User: The target is amidophosphoribosyltransferase from Pseudomonadota: MLIGRQIRAITYHDPCPITQAASRHHSLFQHEGLARQMLISLKYNHALWTVPILGDMLVEAMRVTGDDQALVMPIPMHWRRRAQQGYNPPGLLARWVARSLRVPMRARTLVRLQHKPPQQSLSREERLSNMVGCFALRGRLPRKVTVIDDVYTTGATLREAVATLNRDNIEVSAWVITQTDVSTVPST
The starting design is a 63-residue minibinder: MSRRERFEDLLERYGEVLELAIEMLERLSPEELAEVKRRIRRERRRGRSTEDIVRELYRRYLR

Predicted starting complex, target first:
Amino acid sequence: MLIGRQIRAITYHDPCPITQAASRHHSLFQHEGLARQMLISLKYNHALWTVPILGDMLVEAMRVTGDDQALVMPIPMHWRRRAQQGYNPPGLLARWVARSLRVPMRARTLVRLQHKPPQQSLSREERLSNMVGCFALRGRLPRKVTVIDDVYTTGATLREAVATLNRDNIEVSAWVITQTDVSTVPST
Amino acid sequence: MSRRERFEDLLERYGEVLELAIEMLERLSPEELAEVKRRIRRERRRGRSTEDIVRELYRRYLR
Repeated sequence: MLIGRQIRAITYHDPCPITQAASRHHSLFQHEGLARQMLISLKYNHALWTVPILGDMLVEAMRVTGDDQALVMPIPMHWRRRAQQGYNPPGLLARWVARSLRVPMRARTLVRLQHKPPQQSLSREERLSNMVGCFALRGRLPRKVTVIDDVYTTGATLREAVATLNRDNIEVSAWVITQTDVSTVPST
Repeated sequence: MSRRERFEDLLERYGEVLELAIEMLERLSPEELAEVKRRIRRERRRGRSTEDIVRELYRRYLR
């Protein structure tokens, strides 16, 4: 508990230079230590009983910040990965959060399109943004939504999802269980 | 207590919950984990916090 715990809150209140979204982004923990182990168990070892634990962490954090009234949506998983796993971890978390907060949920309005350019011909910056055009909206949404994901790494997935919603004038608050430390990426 | 302080306190408390949950995942049998899942579902319907349930289950199975 003491030394092995790696907990950090990271909140962006202004447009992020990387995402360029006029949105808020919250990650509960660094993607390391116990938080990482729990997500690996959920994602790869079918530890579905952990969803109440992770989901309640999101719920409590959202209540504390007052970000608990909007319609909830998960980041959609690629259909091939969904078929292999049988479930979408962000979807399970989003359903839990929405039920707990008593807000509407839309699991199939933000959808992931199947076609994108091959990555092997892309630069590092292009690989980070290779998610361009990966999402679409199938239906109407209120002006403010909350998006749930399990892990934030490069931010490419979340950035493109937020951009898709922003193009339709939808303000996004994003909530993620873990985040890798983007400050460890060399910048000059 | 400010919103920022409440948020940081929440994350510290849940770091403790995560540690207990990971230990149960590593040390409990599949049969014991199935019971943990059932008890979590039952106690939540009774209105108990997930933090309290996890701490109770940890004491029950590992202490």
Where do they meet?

Advisor: The binder's first helix lies along a largely nonpolar target surface that includes Leu28, Phe29, Leu34, Met38, Met57 and Val64, bordered by acidic Asp56 and Glu60. Its second helix meets target Trp49, and its third covers target Ile53. All structures and outcomes here are computed, so experiments might show something different.

User: Claim: the V17N+L25F mutant binds better than the parent sequence, meaning the best design so far. Agree or disagree?

Advisor: Disagree; it is predicted to bind far worse. In the first helix, binder Val17 grazes target Ile53, and binder Leu25 rests against target Trp49. The mutant has no reliable placement, so added polarity at 17 and crowding at 25 are only possible causes.

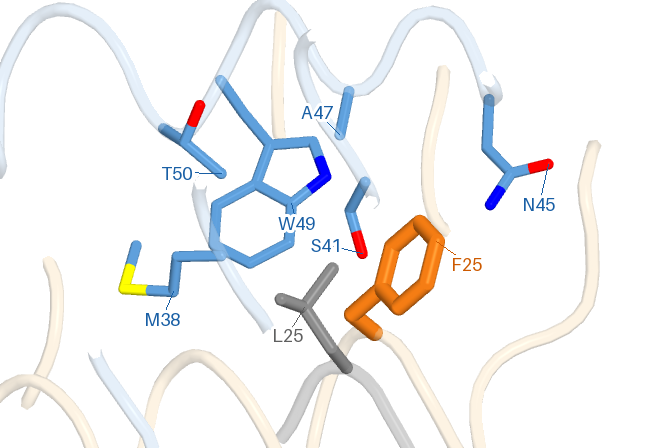
L25F is shown with the old side chain gray, the new one orange, and target residues, including Met38, Ser41 and Trp49, blue. Each close-up shows one of several predicted models, with close polar atoms joined by dashes; the discussion ignores those that don't recur across predictions.

User: Is complex formation favoured or disfavoured by Y14R+L18K?

Advisor: Strongly disfavoured, in the prediction. Binder Tyr14 lies against target Asp56, Met57 and Glu60, while binder Leu18 nestles among target Leu34, Ala35, Met38 and Met57. No dependable complex emerges. Burying lysine's charge is plausibly costly, though either swap could be responsible.

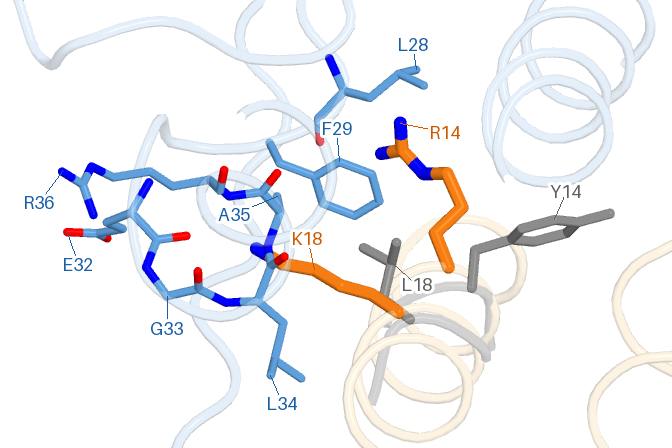
Y14R+L18K is laid onto the parent's pose, near target Phe29, Leu34 and Ala35.

User: Would the L18P+L20P mutant outcompete the parent sequence?

Advisor: No, it is expected to lose badly, and its position on the target is uncertain. Binder Leu18 gives up its nonpolar side chain's usual shape, while binder Leu20 has no steady target contact to lose. Proline lacks the backbone hydrogen a helix needs, so these swaps probably distort the first helix.

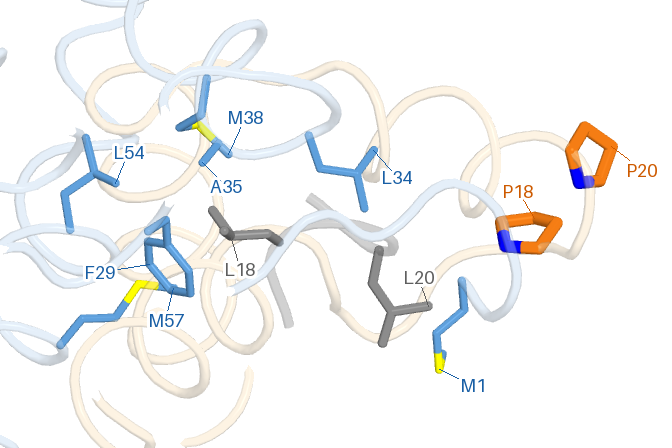
L18P+L20P is overlaid on the parent's pose beside target Leu34, Met38 and Met57.

User: State whether L18K+V36P is favourable or unfavourable for binding.

Advisor: Very unfavourable, as modelled. Binder Leu18 again trades a hydrocarbon for a charge, and binder Val36, which touches target Trp49, becomes a proline within the second helix. Either could do damage, but there is no trustworthy bound structure to show how.

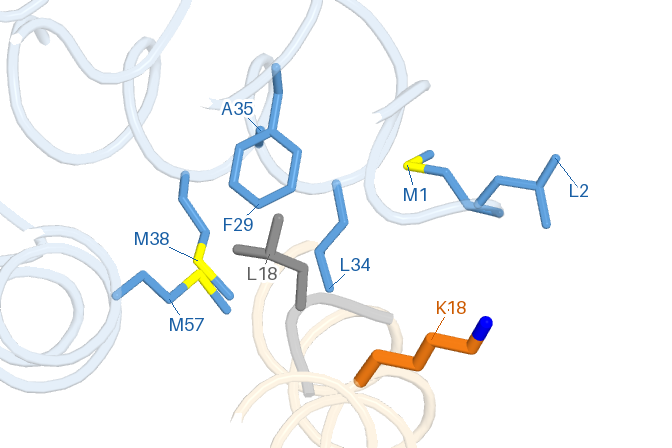
L18K appears with target Leu34, Ala35, Met38 and Met57.

User: Would you expect L11F to destabilise the complex?

Advisor: No, the complex is predicted to be stabilised, and this mutant becomes the parent sequence. In the first helix, binder Leu11 touches target Ala9, Leu28 and Phe29. Phenylalanine gives up Ala9 but keeps the others and reaches target Gln6 and Met57, suggesting that the larger ring fills this hollow better. Nearby, target Glu60 gains a salt bridge with binder Arg13 and a hydrogen bond with binder Tyr14.

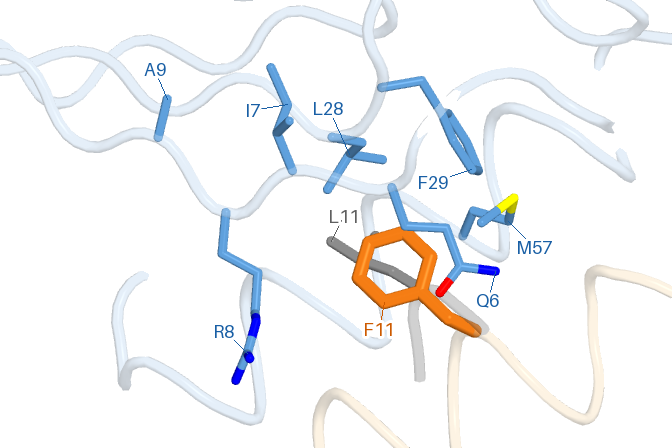
L11F is drawn among target Gln6, Leu28, Phe29 and Met57.

User: True or false: Y14M+V17T would cost the binder some of its binding.

Advisor: True, weaker binding is predicted. Binder Met14 keeps target Met57 and adds Phe29, but loses tyrosine's contact with target Asp56 and Glu60, including the hydrogen bond. Binder Thr17 only brushes target Ile53, as valine does. That points toward position 14 without isolating it.

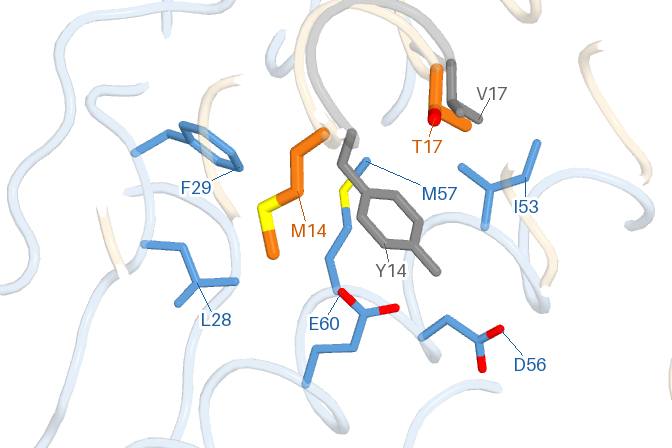
Y14M+V17T is shown with target Phe29, Ile53, Met57 and Glu60.

User: Claim: the Y14M+R44G mutant is a better binder than the parent sequence. Agree or disagree?

Advisor: Disagree; its computed binding is worse. Binder Met14 again lacks the hydrogen bond to target Glu60. In the second helix, binder Arg44 forms a salt bridge with target Asp56 and leans on target Trp96. Glycine does neither and may loosen the helix, so both swaps could contribute.

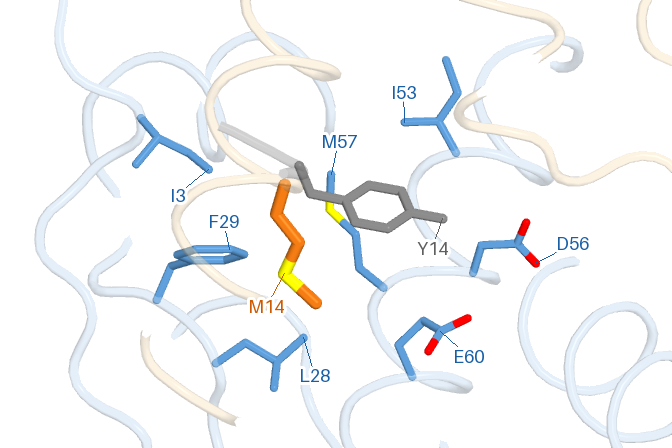
Y14M is pictured near target Phe29, Asp56, Met57 and Glu60.

User: Does F11Y+I40Q favour or disfavour complex formation?

Advisor: Formation is predicted to be favoured, and both swaps enter the parent sequence. Binder Tyr11 keeps the ring's contacts, adds target Ile7, and hydrogen-bonds to the target backbone at Ile7 and Leu28. In the second helix, binder Gln40 exchanges isoleucine's packing against target Trp49 and Pro52 for a hydrogen bond to the Trp49 backbone. Both appear to satisfy available backbone groups, and neither can take sole credit.

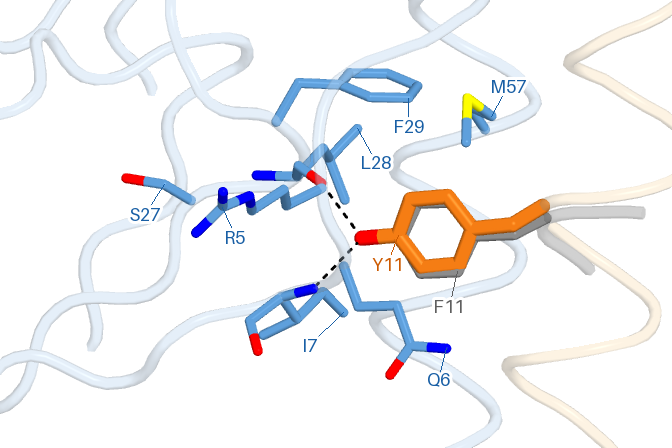
F11Y is drawn with target Gln6, Ile7, Leu28 and Phe29.

User: Would E5G+Y14M outcompete this parent sequence for the target?

Advisor: No, it would be expected to lose. Binder position 5 makes no lasting target contact with either residue, though glycine could weaken the first helix. Binder Met14 touches target Phe29 and Met57 but drops tyrosine's contacts with Ile53, Asp56 and Glu60. Binder Leu10 and Tyr11 also lose some packing, while Leu18 and Leu25 gain some.

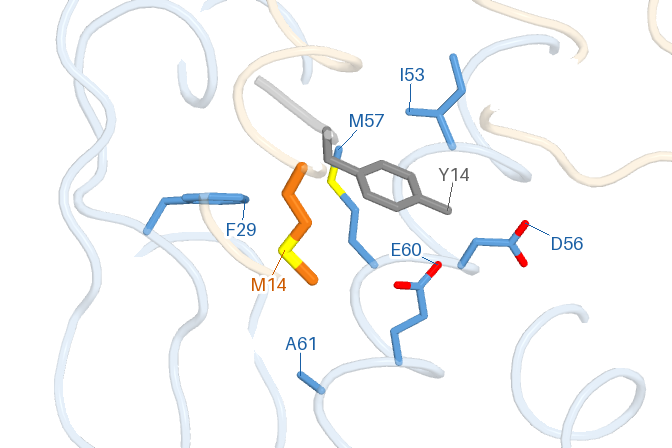
Y14M appears alongside target Phe29, Ile53, Met57 and Glu60.

User: Is F7E favourable or unfavourable for binding?

Advisor: Unfavourable, by prediction. Early in the first helix, binder Phe7 spans target Ile7, Ala61, Val64 and Thr65. Glutamate retains only Val64, and a smaller, charged side chain seems poorly suited to covering this mostly nonpolar patch.

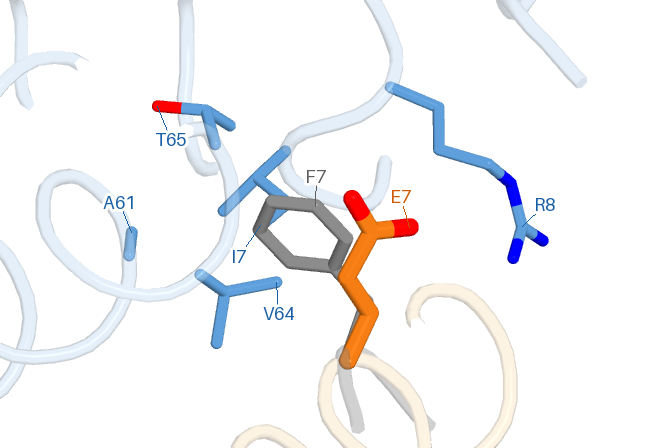
F7E is shown against target Ile7, Ala61, Val64 and Thr65.

User: Would you expect T50A to destabilise the complex?

Advisor: No, modelled stability stays about the same, and the parent sequence keeps threonine. In the third helix, binder Thr50 touches target Ile53 and hydrogen-bonds to target Asp56. Alanine keeps Ile53, adds target Pro52 and bonds to Asp56 through its own backbone, which may explain why the hydroxyl is dispensable.

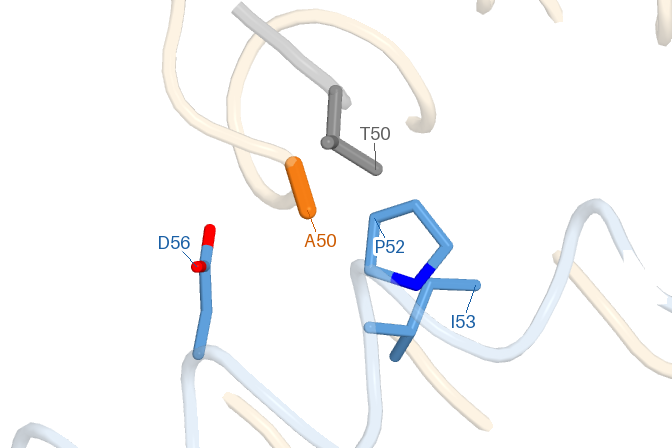
T50A is pictured with target Pro52, Ile53 and Asp56.

User: True or false: L10V+R44G would sacrifice some binding.

Advisor: True, a loss is predicted. In the first helix, binder Leu10 contacts target Met57, Glu60 and Ala61, and the shorter valine misses Ala61. Binder Gly44 gives up arginine's packing against target Pro52 and Trp96. Binder Tyr14 also loses its hydrogen bond to target Glu60, although it rests against that residue. The effects of the two swaps cannot be separated.

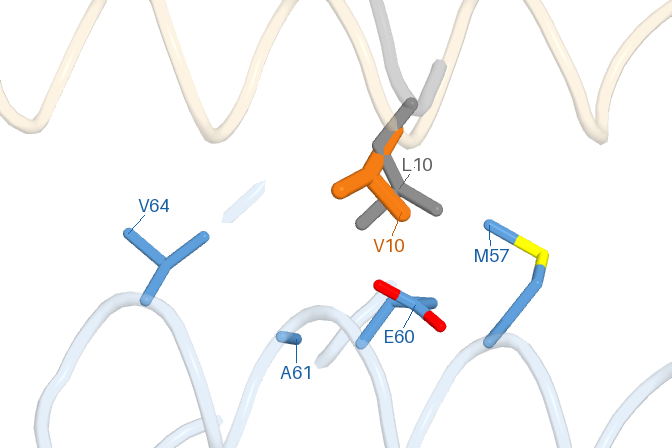
L10V is drawn beside target Met57, Glu60 and Ala61.

User: Claim: Y14M alone improves on the parent sequence. Agree or disagree?

Advisor: Disagree; it is modelled to bind worse. Binder Tyr14 covers target Ile53, Asp56 and Met57 and hydrogen-bonds to target Glu60, whereas methionine keeps only Met57. Binder Leu10 also slips off target Met57. With the swap isolated, the likely lesson is that this boundary between nonpolar and acidic surface suits a ring with a polar tip.

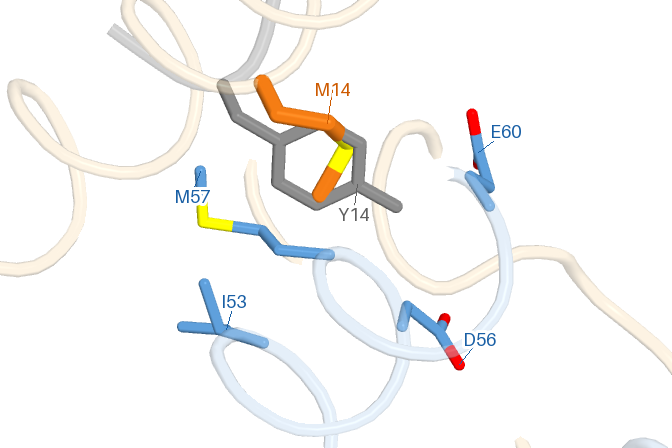
Y14M is shown with target Ile53, Asp56, Met57 and Glu60.

User: Is complex formation favoured or disfavoured by V36M+Q40I?

Advisor: Disfavoured, according to the prediction. Binder Met36 touches target Trp49, as valine does. Restoring binder Ile40 recovers contact with target Pro52 but removes the hydrogen bond to the Trp49 backbone, and binder Tyr11, Val17 and Met24 each lose some packing. This fits a useful role for glutamine, although methionine's bulk could also shift the interface.

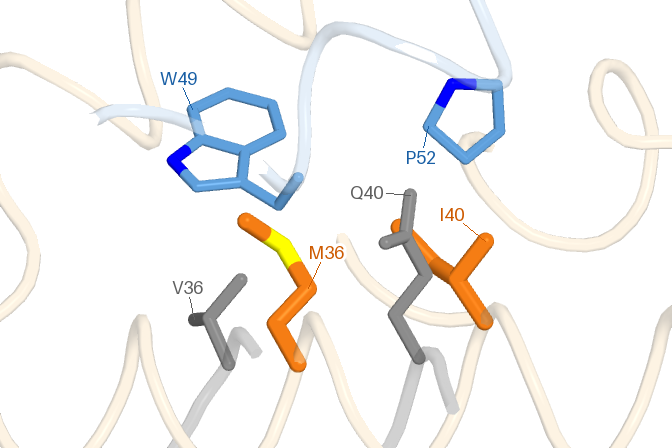
V36M+Q40I appears next to target Trp49 and Pro52.

User: Would the Y11A+M24Q mutant outcompete the parent sequence?

Advisor: No, it is predicted to lose by a wide margin, with no convincing bound arrangement. Alanine removes the ring and hydroxyl that binder Tyr11 sets against target Ile7, Leu28 and Phe29. Binder Met24, which touches target Trp49 from the first helix, becomes polar. An emptied hollow at position 11 is a plausible cause, but both swaps may matter.

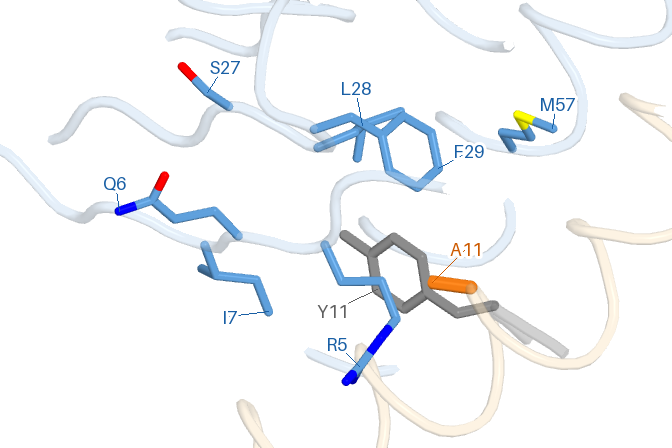
Y11A is drawn among target Ile7, Leu28, Phe29 and Met57.

User: Which design is best overall?

Advisor: The one carrying L11Y+I40Q relative to the start, with far better predicted binding than that design: MSRRERFEDLYERYGEVLELAIEMLERLSPEELAEVKRRQRRERRRGRSTEDIVRELYRRYLR

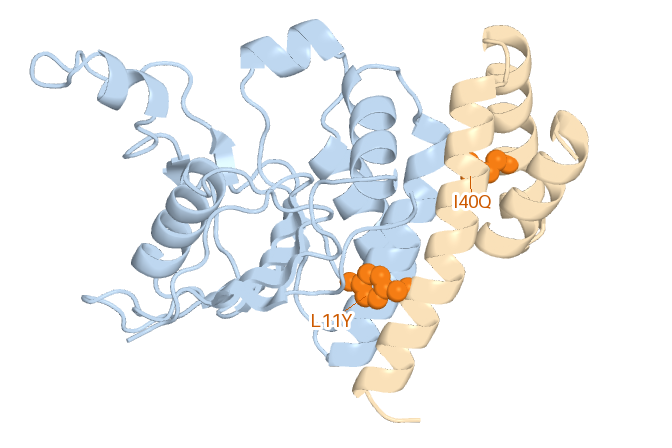
The whole final complex shows the target in pale blue, the binder in pale orange, and binder Tyr11 and Gln40 as orange spheres.

User: What does this target want from a binder?

Advisor: The predictions favour a first helix with a nonpolar, aromatic face. Single swaps give the clearest support to binder Phe7 over target Ala61 and Val64, an aromatic ring at binder position 11 against target Leu28 and Phe29, and binder Tyr14 reaching target Glu60. Binder Tyr11 and Gln40 add hydrogen bonds to the target backbone and are favoured as a pair.

Evidence from combined swaps suggests keeping leucine at binder positions 10 and 18, Arg44 near target Trp96, and the binder's nonpolar Met24, Leu25 and Val36 around target Trp49. Binder position 50 accepts threonine or alanine.

The predictions argue against glutamate at binder position 7 and methionine at 14. Less directly, they discourage lysine at 18, shrinking the side chains at 10, 11 or 44, and putting proline inside the helices.